# Design review of a minibinder against a MaoC-like dehydratase domain

The target is the N-terminal region of a protein containing a MaoC-like dehydratase domain, and the binder is a 77-residue miniprotein.

Target sequence: MGTTGTTGTTSLESEIKLGCWTLNKETVGQYLTAVGDSQQVYFDLHLVPPLALSAYALGALLDKLALAPGAIHSLQEVATVRSVAFGEQITGTAQLERPRQRGGLEFTTVSYVLTDSAGAPVQTGKTTVLVPVSGVA

Starting binder: QSLSEAQAIAVVFGMPFPDLKKRLSPKILKKVKRIAKRMIRKAKRREVRKLKKAGAKKAKGVSQKEKFENPALPYLQ

The predicted pose of the binder on its target:
């Protein structure tokens, strides 16, 4: 039984494809309802909440990583370059950085970028995951 | 959990997956979830404020940086 590579992660030099999303008024409404938010500004301006994009990207990323039991999503950084309008098609990609160890924990960092249809970045993010070094969850 | 509920709640930004329910007492889990929701609400409030200040012509150019640390970490041993 192979234990290496069971996490579903790619090598540091490999790109992880997160998928493609188009968020519209209905999708944004569902997101705002779920977080208990009723801000009209997004609808007045026809803009996708930047954190809604982050939520979709992270959902895809964590699914792709297939983290072992015991893994902890410890830190999330999000940098929004610009707002995204309703109906824009956004593509997400990620790159796994080399894991580092400290104090009995393995730190894995994954950087992602969300790009528009012209390939220009609209958001970047950095996800940090902790795993106990023993390899036992 | 599906896209809308798990991703919309702070679970995606500061909460580990299902194992957290096994590792924290219900009381601590409830506290951690409340803190995570507050963190997300504060970030959205900053986002909304910037969009309103920028107005329709400049709103698409609004940038913002956020950093979310998992509030469950102090309770995990």
């Amino acid at each position: 039984m192979g234990t290496t590579g069971t996490t579903g992660t790619t090598s540091l030099e490999s790109e992880i494809k997160l998928g493609c999303w188009t968020l519209n008024k209905e999708t944004v409404g569902q997101y705002l309802t779920a977080v208990g938010d009723s801000q009209q500004v997004y609808f007045d301006l026809h803009l996708v909440p930047p954190l809604a994009l982050s939520a979709y990207a992270l959902g895809a990323l964590l699914d792709k990583l297939a983290l072992a039991p015991g893994a902890i999503h410890s830190l999330q950084e999000v940098a929004t370059v610009r707002s995204v309008a309703f109906g824009e098609q956004i593509t997400g990609t990620a790159q796994l950085e080399r894991p580092r160890q400290r104090g009995g924990l393995e730190f894995t960092t994954v950087s992602y970028v969300l790009t528009d249809s012209a390939g220009a970045p609209v958001q970047t993010g950095k996800t940090t995951v902790l795993v106990p070094v023993s390899g036992v969850a | 959990q599906s896209l809308s509920e798990a991703q919309a709640i702070a679970v995606v930004f500061g909460m580990p997956f299902p194992d957290l329910k096994k590792r924290l007492s219900p009381k601590i889990l409830k506290k951690v979830k409340r803190i995570a929701k507050r963190m997300i609400r504060k970030a959205k409030r900053r986002e909304v404020r910037k969009l309103k200040k920028a107005g329709a012509k400049k709103a698409k150019g609004v940038s913002q940086k956020e950093k979310f640390e998992n509030p469950a970490l102090p309770y995990l041993q």

The site has two main parts. One is a patch of helices and loops that includes target Y31, D37, V41, Y42, L45 and P50. The other is a strand running from target I72 to T80, followed by a loop bearing S83. The starting binder lays its third helix across the patch and pairs its own strand, residues 64 to 69, with the target's.

All structures and binding effects here are model predictions, and experiments could show otherwise. Every replacement is in the binder. Each variant is compared with the baseline, the best design so far, and its replacements are carried forward only where stated.

1. Predicted binding with D19S holds. Binder D19, in the second helix, has no lasting contact with the target, whereas the smaller, neutral serine rests against target G70. This small addition at the edge of the site appears to count for little, and the starting design remains the baseline.

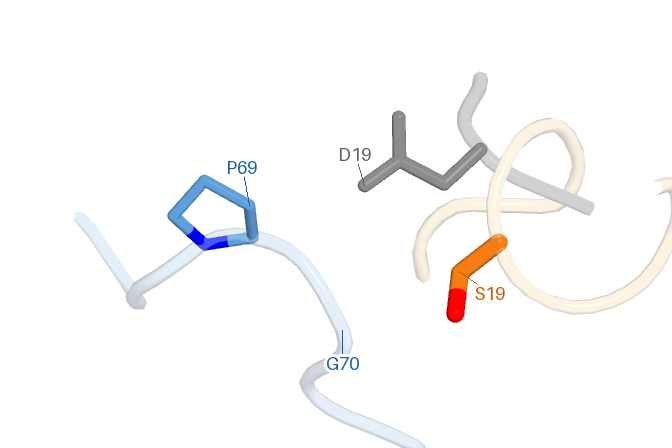
D19S beside target P69 and G70, with the old side chain gray, the new one orange and target residues blue, as in all close-ups. The close-ups each come from a single predicted structure, whose polar contacts are dashed; only those that persist from model to model count as bonds in the text.

2. As a variant of the baseline, L51K is predicted to be a far weaker binder. Binder L51, in the third helix, lies against the ring of target Y42. With lysine there, the binder finds no reliable placement on the target. The likely reason is that a charged, flexible side chain is a poor substitute for leucine on a nonpolar surface.

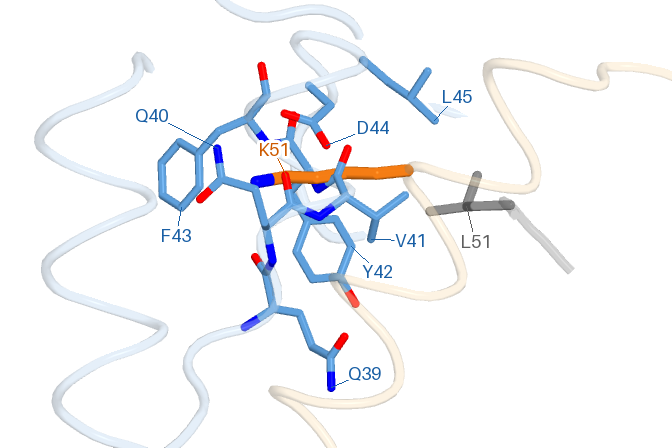
L51K, laid onto the earlier design's pose, with target Q39 through L45.

3. For V12R, the computed verdict is an equivalent binder. Binder V12, in the first helix, hydrogen-bonds to target H73 through its backbone. The arginine variant gives up that bond and touches target L62 instead. Either the exchange is even or neither contact matters much.

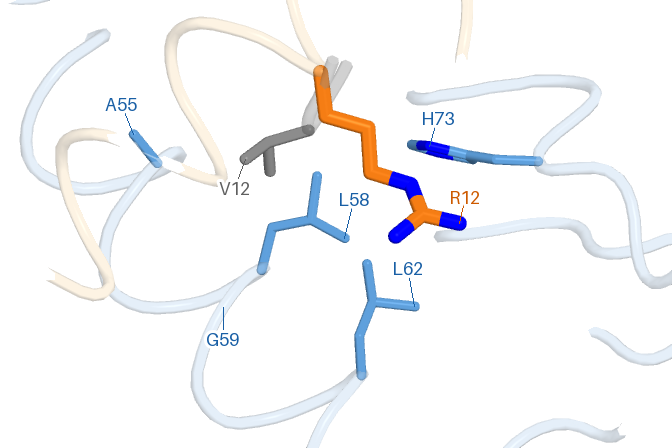
V12R among target A55, L58, G59, L62 and H73.

4. When Q7G, K44F and L76V are introduced into the baseline, predicted binding declines sharply. Binder K44, in the third helix, forms a salt bridge with target D37 and touches V35. Phenylalanine reaches more of the target, including Y31, L32, P49 and L51, but cannot pair with the aspartate, and the binder settles in a different position. Binder V76 loses the leucine's contact with target I72, while position 7 stays clear of the target. A bulky ring displacing the helix is plausible, though the glycine could also weaken the first helix.

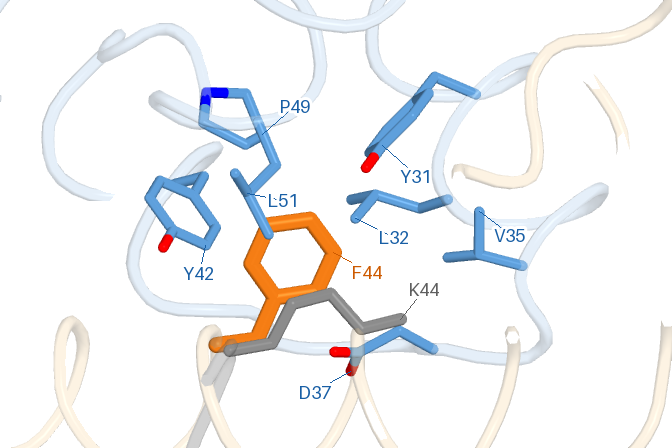
K44F with target Y31, L32, V35, D37, Y42, P49 and L51.

5. Introducing A8L, A59G and V62F leaves predicted affinity about unchanged. Binder L8 makes fuller contact with target V35 than alanine does, and F62 settles against target P50, T80, R82 and S83, in a region the valine only grazes. Meanwhile, binder residues 59 and 60 lose their backbone hydrogen bonds to target S83. The added nonpolar contact may be offset by those lost bonds.

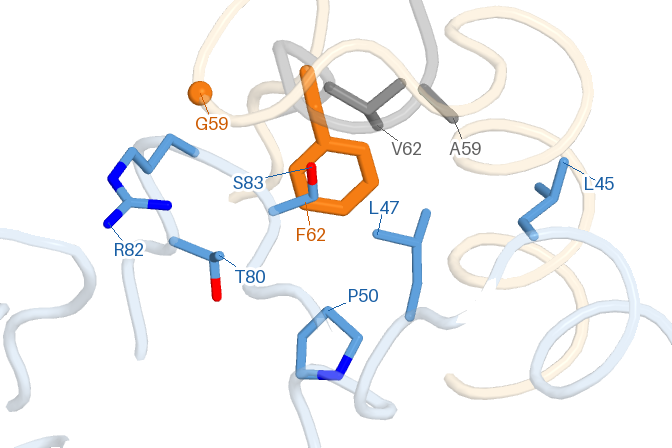
V62F and A59G near target L45, L47, P50, T80, R82 and S83.

6. Modelled binding with E69I holds. Binder E69, at the end of the strand, lies against target L75, whereas isoleucine only brushes S74 and L75. A nonpolar side chain might seem a better neighbour for leucine, but it makes too little contact to suggest any benefit.

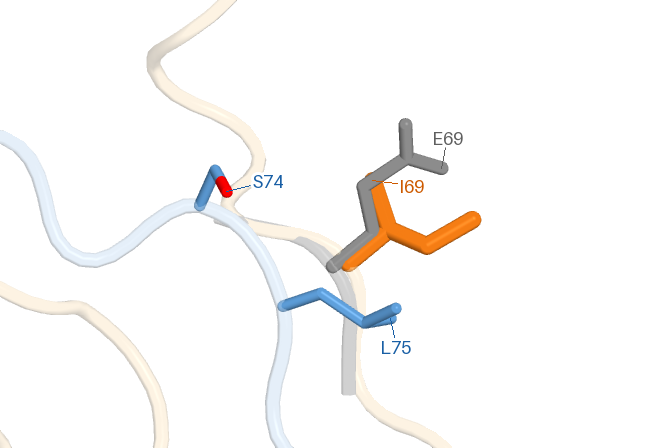
E69I next to target S74 and L75.

7. The variant with E47D, V48L and N70S is predicted to be a much weaker binder, and it has no dependable docked position. In the baseline, binder E47 hydrogen-bonds to target Y42 and touches P49 and P50, while binder V48 fits against target Q39, V41 and Y42. Binder N70, just past the strand, bonds to the backbone of target H73 and S74. The replacements look conservative, but they shorten the polar side chains and enlarge the nonpolar one. Any of them could spoil a close fit.

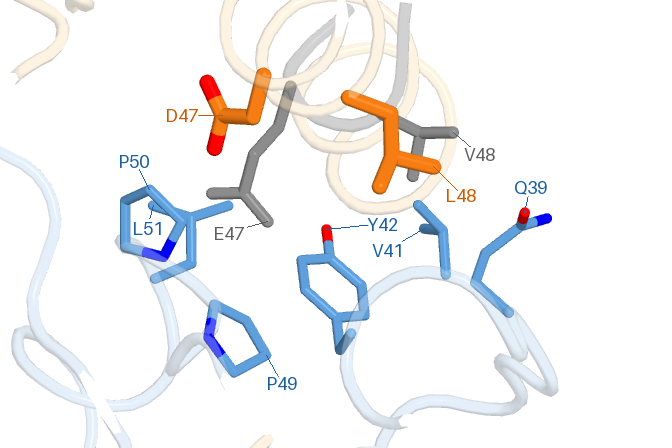
E47D and V48L with target Q39, V41, Y42, P49, P50 and L51.

8. For E47Y, K50A and A56P together, the computed verdict is an improved binder. Binder Y47 keeps the glutamate's contact with target Y42 and P50, and trades the hydrogen bond to Y42 for one to target S83. Binder P56, in the fourth helix, rests on target L45, which alanine hardly reaches. Position 50 stays off the target. Binder L51 also moves from target Y42 onto V41 and L45. A ring with a polar tip and a compact proline both plausibly suit this patch, but their contributions cannot be separated. All three replacements enter the baseline.

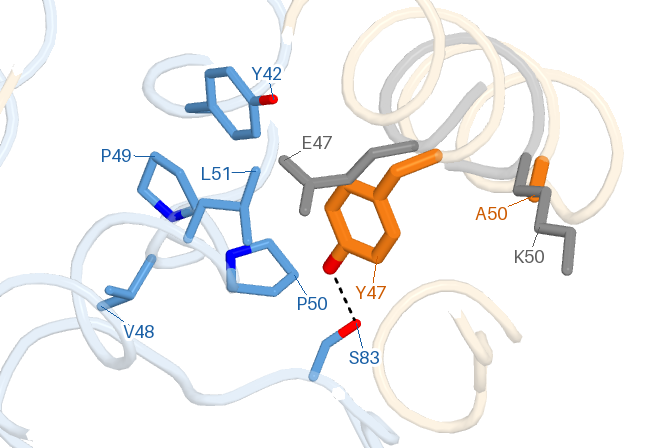
E47Y and K50A with target Y42, V48, P49, P50, L51 and S83.

9. When Y47F, L51W and N70G are introduced, predicted binding declines steeply and no trustworthy complex emerges. Phenylalanine lacks the hydroxyl with which binder Y47 can bond to target S83. Tryptophan is much bulkier than the leucine lying on target V41 and L45, and glycine removes the side chain that meets target H73 and S74. Each change is a credible cause, so the baseline keeps all three residues.

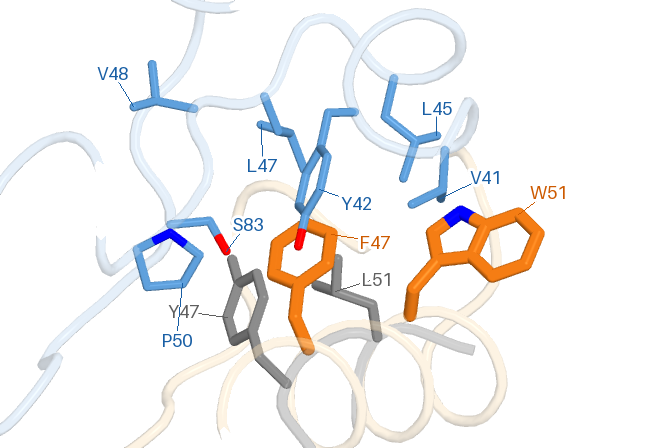
Y47F and L51W with target V41, Y42, L45, L47, V48, P50 and S83.

10. Introducing I9M leaves computed affinity essentially unchanged. Binder I9, in the first helix, only skims target A34 and V35, and methionine makes no lasting contact. Neighbouring binder A8 also slips off target Y31, at no apparent cost.

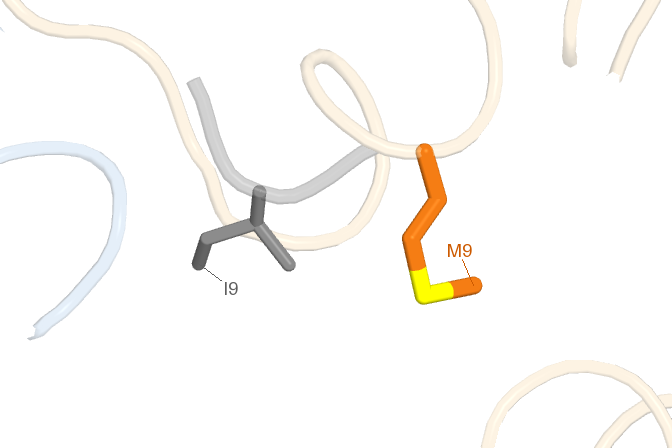
I9M, with the old binder laid onto the new pose and no target residue close enough to be drawn.

11. Predicted binding with I9A holds. Alanine likewise loses the faint contact with target A34 and V35, and binder A8 again leaves target Y31. Since a long and a short side chain both serve, position 9 seems to contribute little.

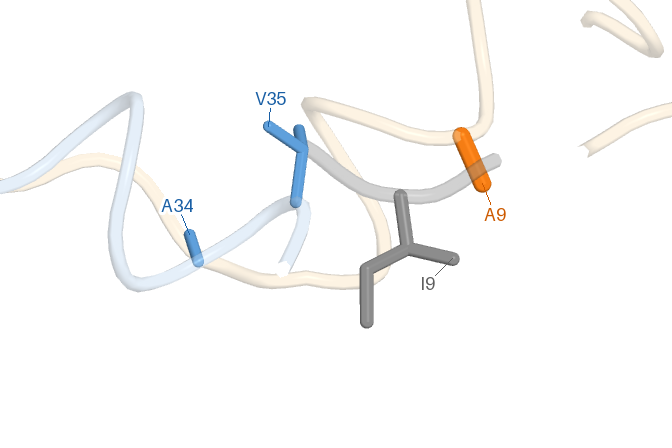
I9A near target A34 and V35.

12. As a variant of the baseline, A8M with A59G and F68G is predicted to be a weaker binder. Binder M8 adds target A34 to its contact with Y31, and G59 retains the backbone bond to target S83. In the strand, G68 still pairs with the backbone of target Q76 but loses the ring's contact with it. Elsewhere, binder Y47 loses its bond to target S83. F68G is a reasonable suspect, since glycine favors strands poorly and A59G is tolerated in variant 5, but it is not tested alone.

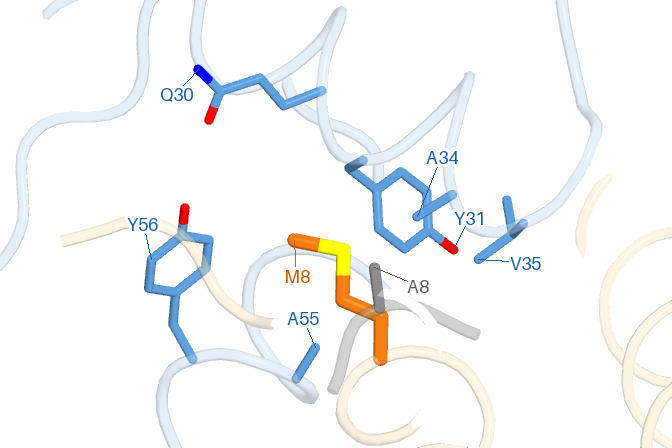
A8M with target Q30, Y31, A34, V35, A55 and Y56.

13. For V12L, E66Y and E69W, the modelled verdict is an equivalent binder. Binder L12 gains a backbone bond to target H73. Binder Y66 keeps its backbone pairing with target V78 and adds side-chain contact with target L51 and V78, while W69 has only glancing contact with target S74 and L75. The contacts do not explain why these additions bring no gain, and none of the replacements is kept.

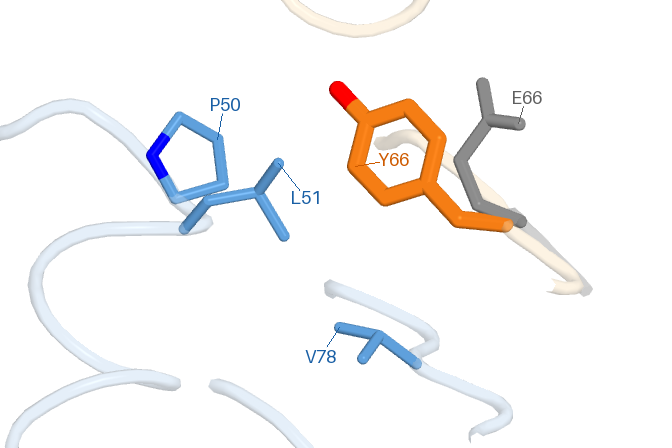
E66Y with target P50, L51 and V78.

14. When K67V is introduced, predicted binding holds steady. Both lysine and valine at this binder strand position lie against target L75 and E77. Losing the positive charge near the glutamate has no evident cost, which suggests that the contact does not depend on charge.

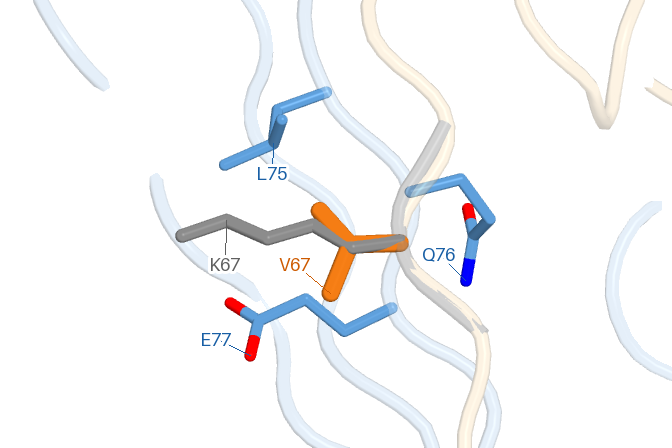
K67V opposite target L75, Q76 and E77.

15. Introducing L3G, V11N and E66D leaves expected affinity about the same. Binder position 3 lets go of target Y31, A55 and Y56, and position 11 of target S54, A55 and L58. Binder D66 preserves the backbone pairing with target V78. New contacts form from binder I9 to target A55 and from binder F17 to target L62 and I72, so the binder's N-terminal region may compensate by rearranging.

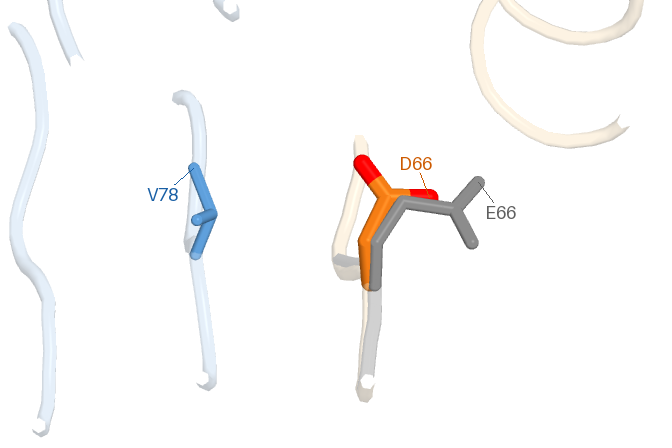
E66D beside target V78.

16. Predicted binding with K65E, E66L and N70L worsens greatly. Binder E65 still touches target A79, and L66 still pairs with target V78. Binder L70 keeps the backbone bond to target S74 but loses the asparagine's hydrogen bond to the backbone of H73, along with its close fit against both residues. Binder L3 and A8 also leave target Y31. Position 66 accepts other side chains in variants 13 and 15, so N70L is the likelier cause, although the charge reversal at 65 cannot be excluded.

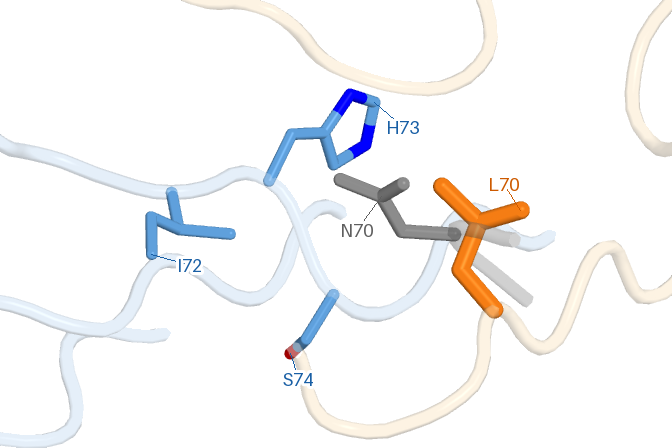
N70L with target I72, H73 and S74.

17. As a variant of the baseline, K44Q is predicted to be a stronger binder. In this baseline, binder K44 no longer forms its original salt bridge and only brushes its surroundings. Glutamine hydrogen-bonds to target Y31 and D37 and lies against the tyrosine. Binder R41 also comes to bond with the backbone of target V35 and touch G36 and D37. The amide can both donate and accept hydrogen bonds, which probably suits this spot better than lysine or the phenylalanine of variant 4. K44Q joins the baseline.

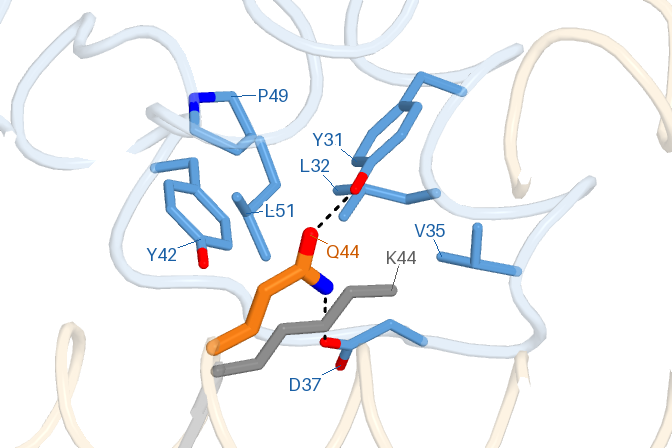
K44Q with target Y31, L32, V35, D37, Y42, P49 and L51.

18. For R45Q, L51P and E69D, the computed verdict is a severely impaired binder. Binder positions 45 and 69 have only marginal contacts to begin with, but P51 loses the leucine's hold on target V41, L45 and L47. The binder repositions, with Y47 parting from target S83, V48 from Q39 and P56 from L45. Proline probably does most of the damage by disrupting the third helix as well as removing a nonpolar contact.

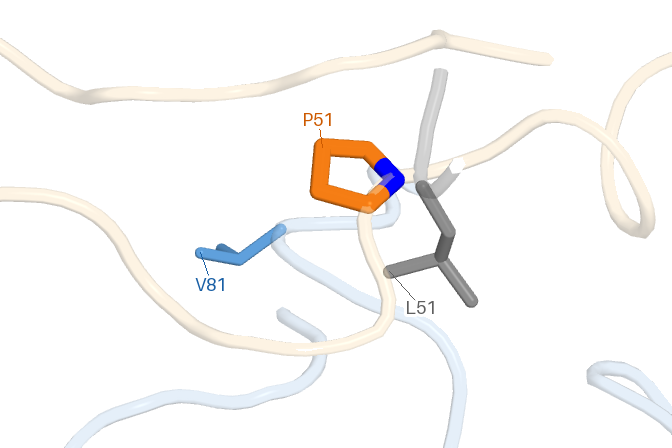
L51P, with the old binder laid onto the new pose and target V81 drawn.

19. When M15Y is introduced, predicted binding holds steady. Binder M15, in the loop after the first helix, is at the fringe of target L62, and tyrosine makes no persistent contact. The position appears peripheral, and the baseline is unchanged.

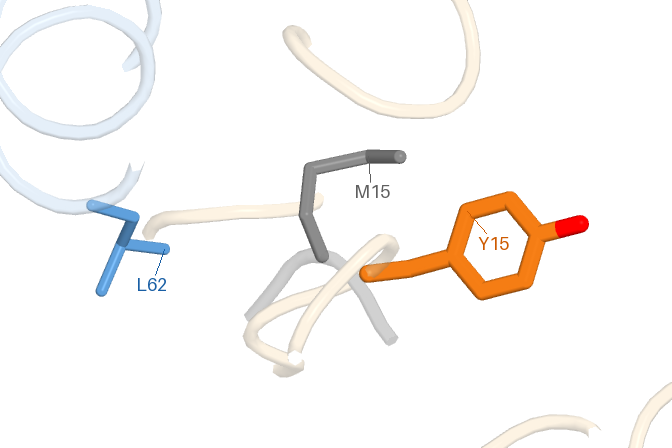
M15Y near target L62.

The best design overall is variant 17, which carries K44Q, E47Y, K50A and A56P. It is predicted to bind far better than the start, and its interface is modelled with confidence.

Final binder: QSLSEAQAIAVVFGMPFPDLKKRLSPKILKKVKRIAKRMIRKAQRRYVRALKKAGPKKAKGVSQKEKFENPALPYLQ

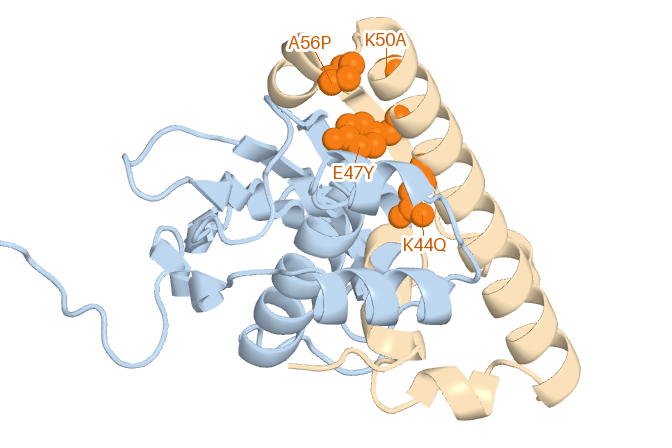
The whole final complex, with the target pale blue, the binder pale orange and side chains that differ from the start as orange spheres.

Against this target, the predictions favor a closely fitted helix on the patch around target Y42, together with a paired strand. In the helix they favor glutamine at binder 44, bonding to target Y31 and D37, and a moderate nonpolar side chain at 51, where leucine covers target V41, L45 and L47. Only these two positions have single replacements that change the outcome. Combined replacements also support tyrosine at binder 47, reaching target S83, proline at 56 and retaining valine at 48.

The strand pairs through the backbone of binder 64, 66 and 68 with target T80, V78 and Q76, and side chains at 66, 67 and 69 have some freedom. The predictions favor keeping binder F68 and especially N70, whose amide can bond to the backbone of target H73. Every variant that replaces N70 fares far worse, though each carries other changes too.

The changes to avoid are lysine at binder 51 and, less certainly, proline or tryptophan there, phenylalanine at 44 and glycine at 68. The replacements tried at binder 3, 9, 11, 12, 15 and 19 make little predicted difference, and extra nonpolar contact alone does not reliably improve modelled binding.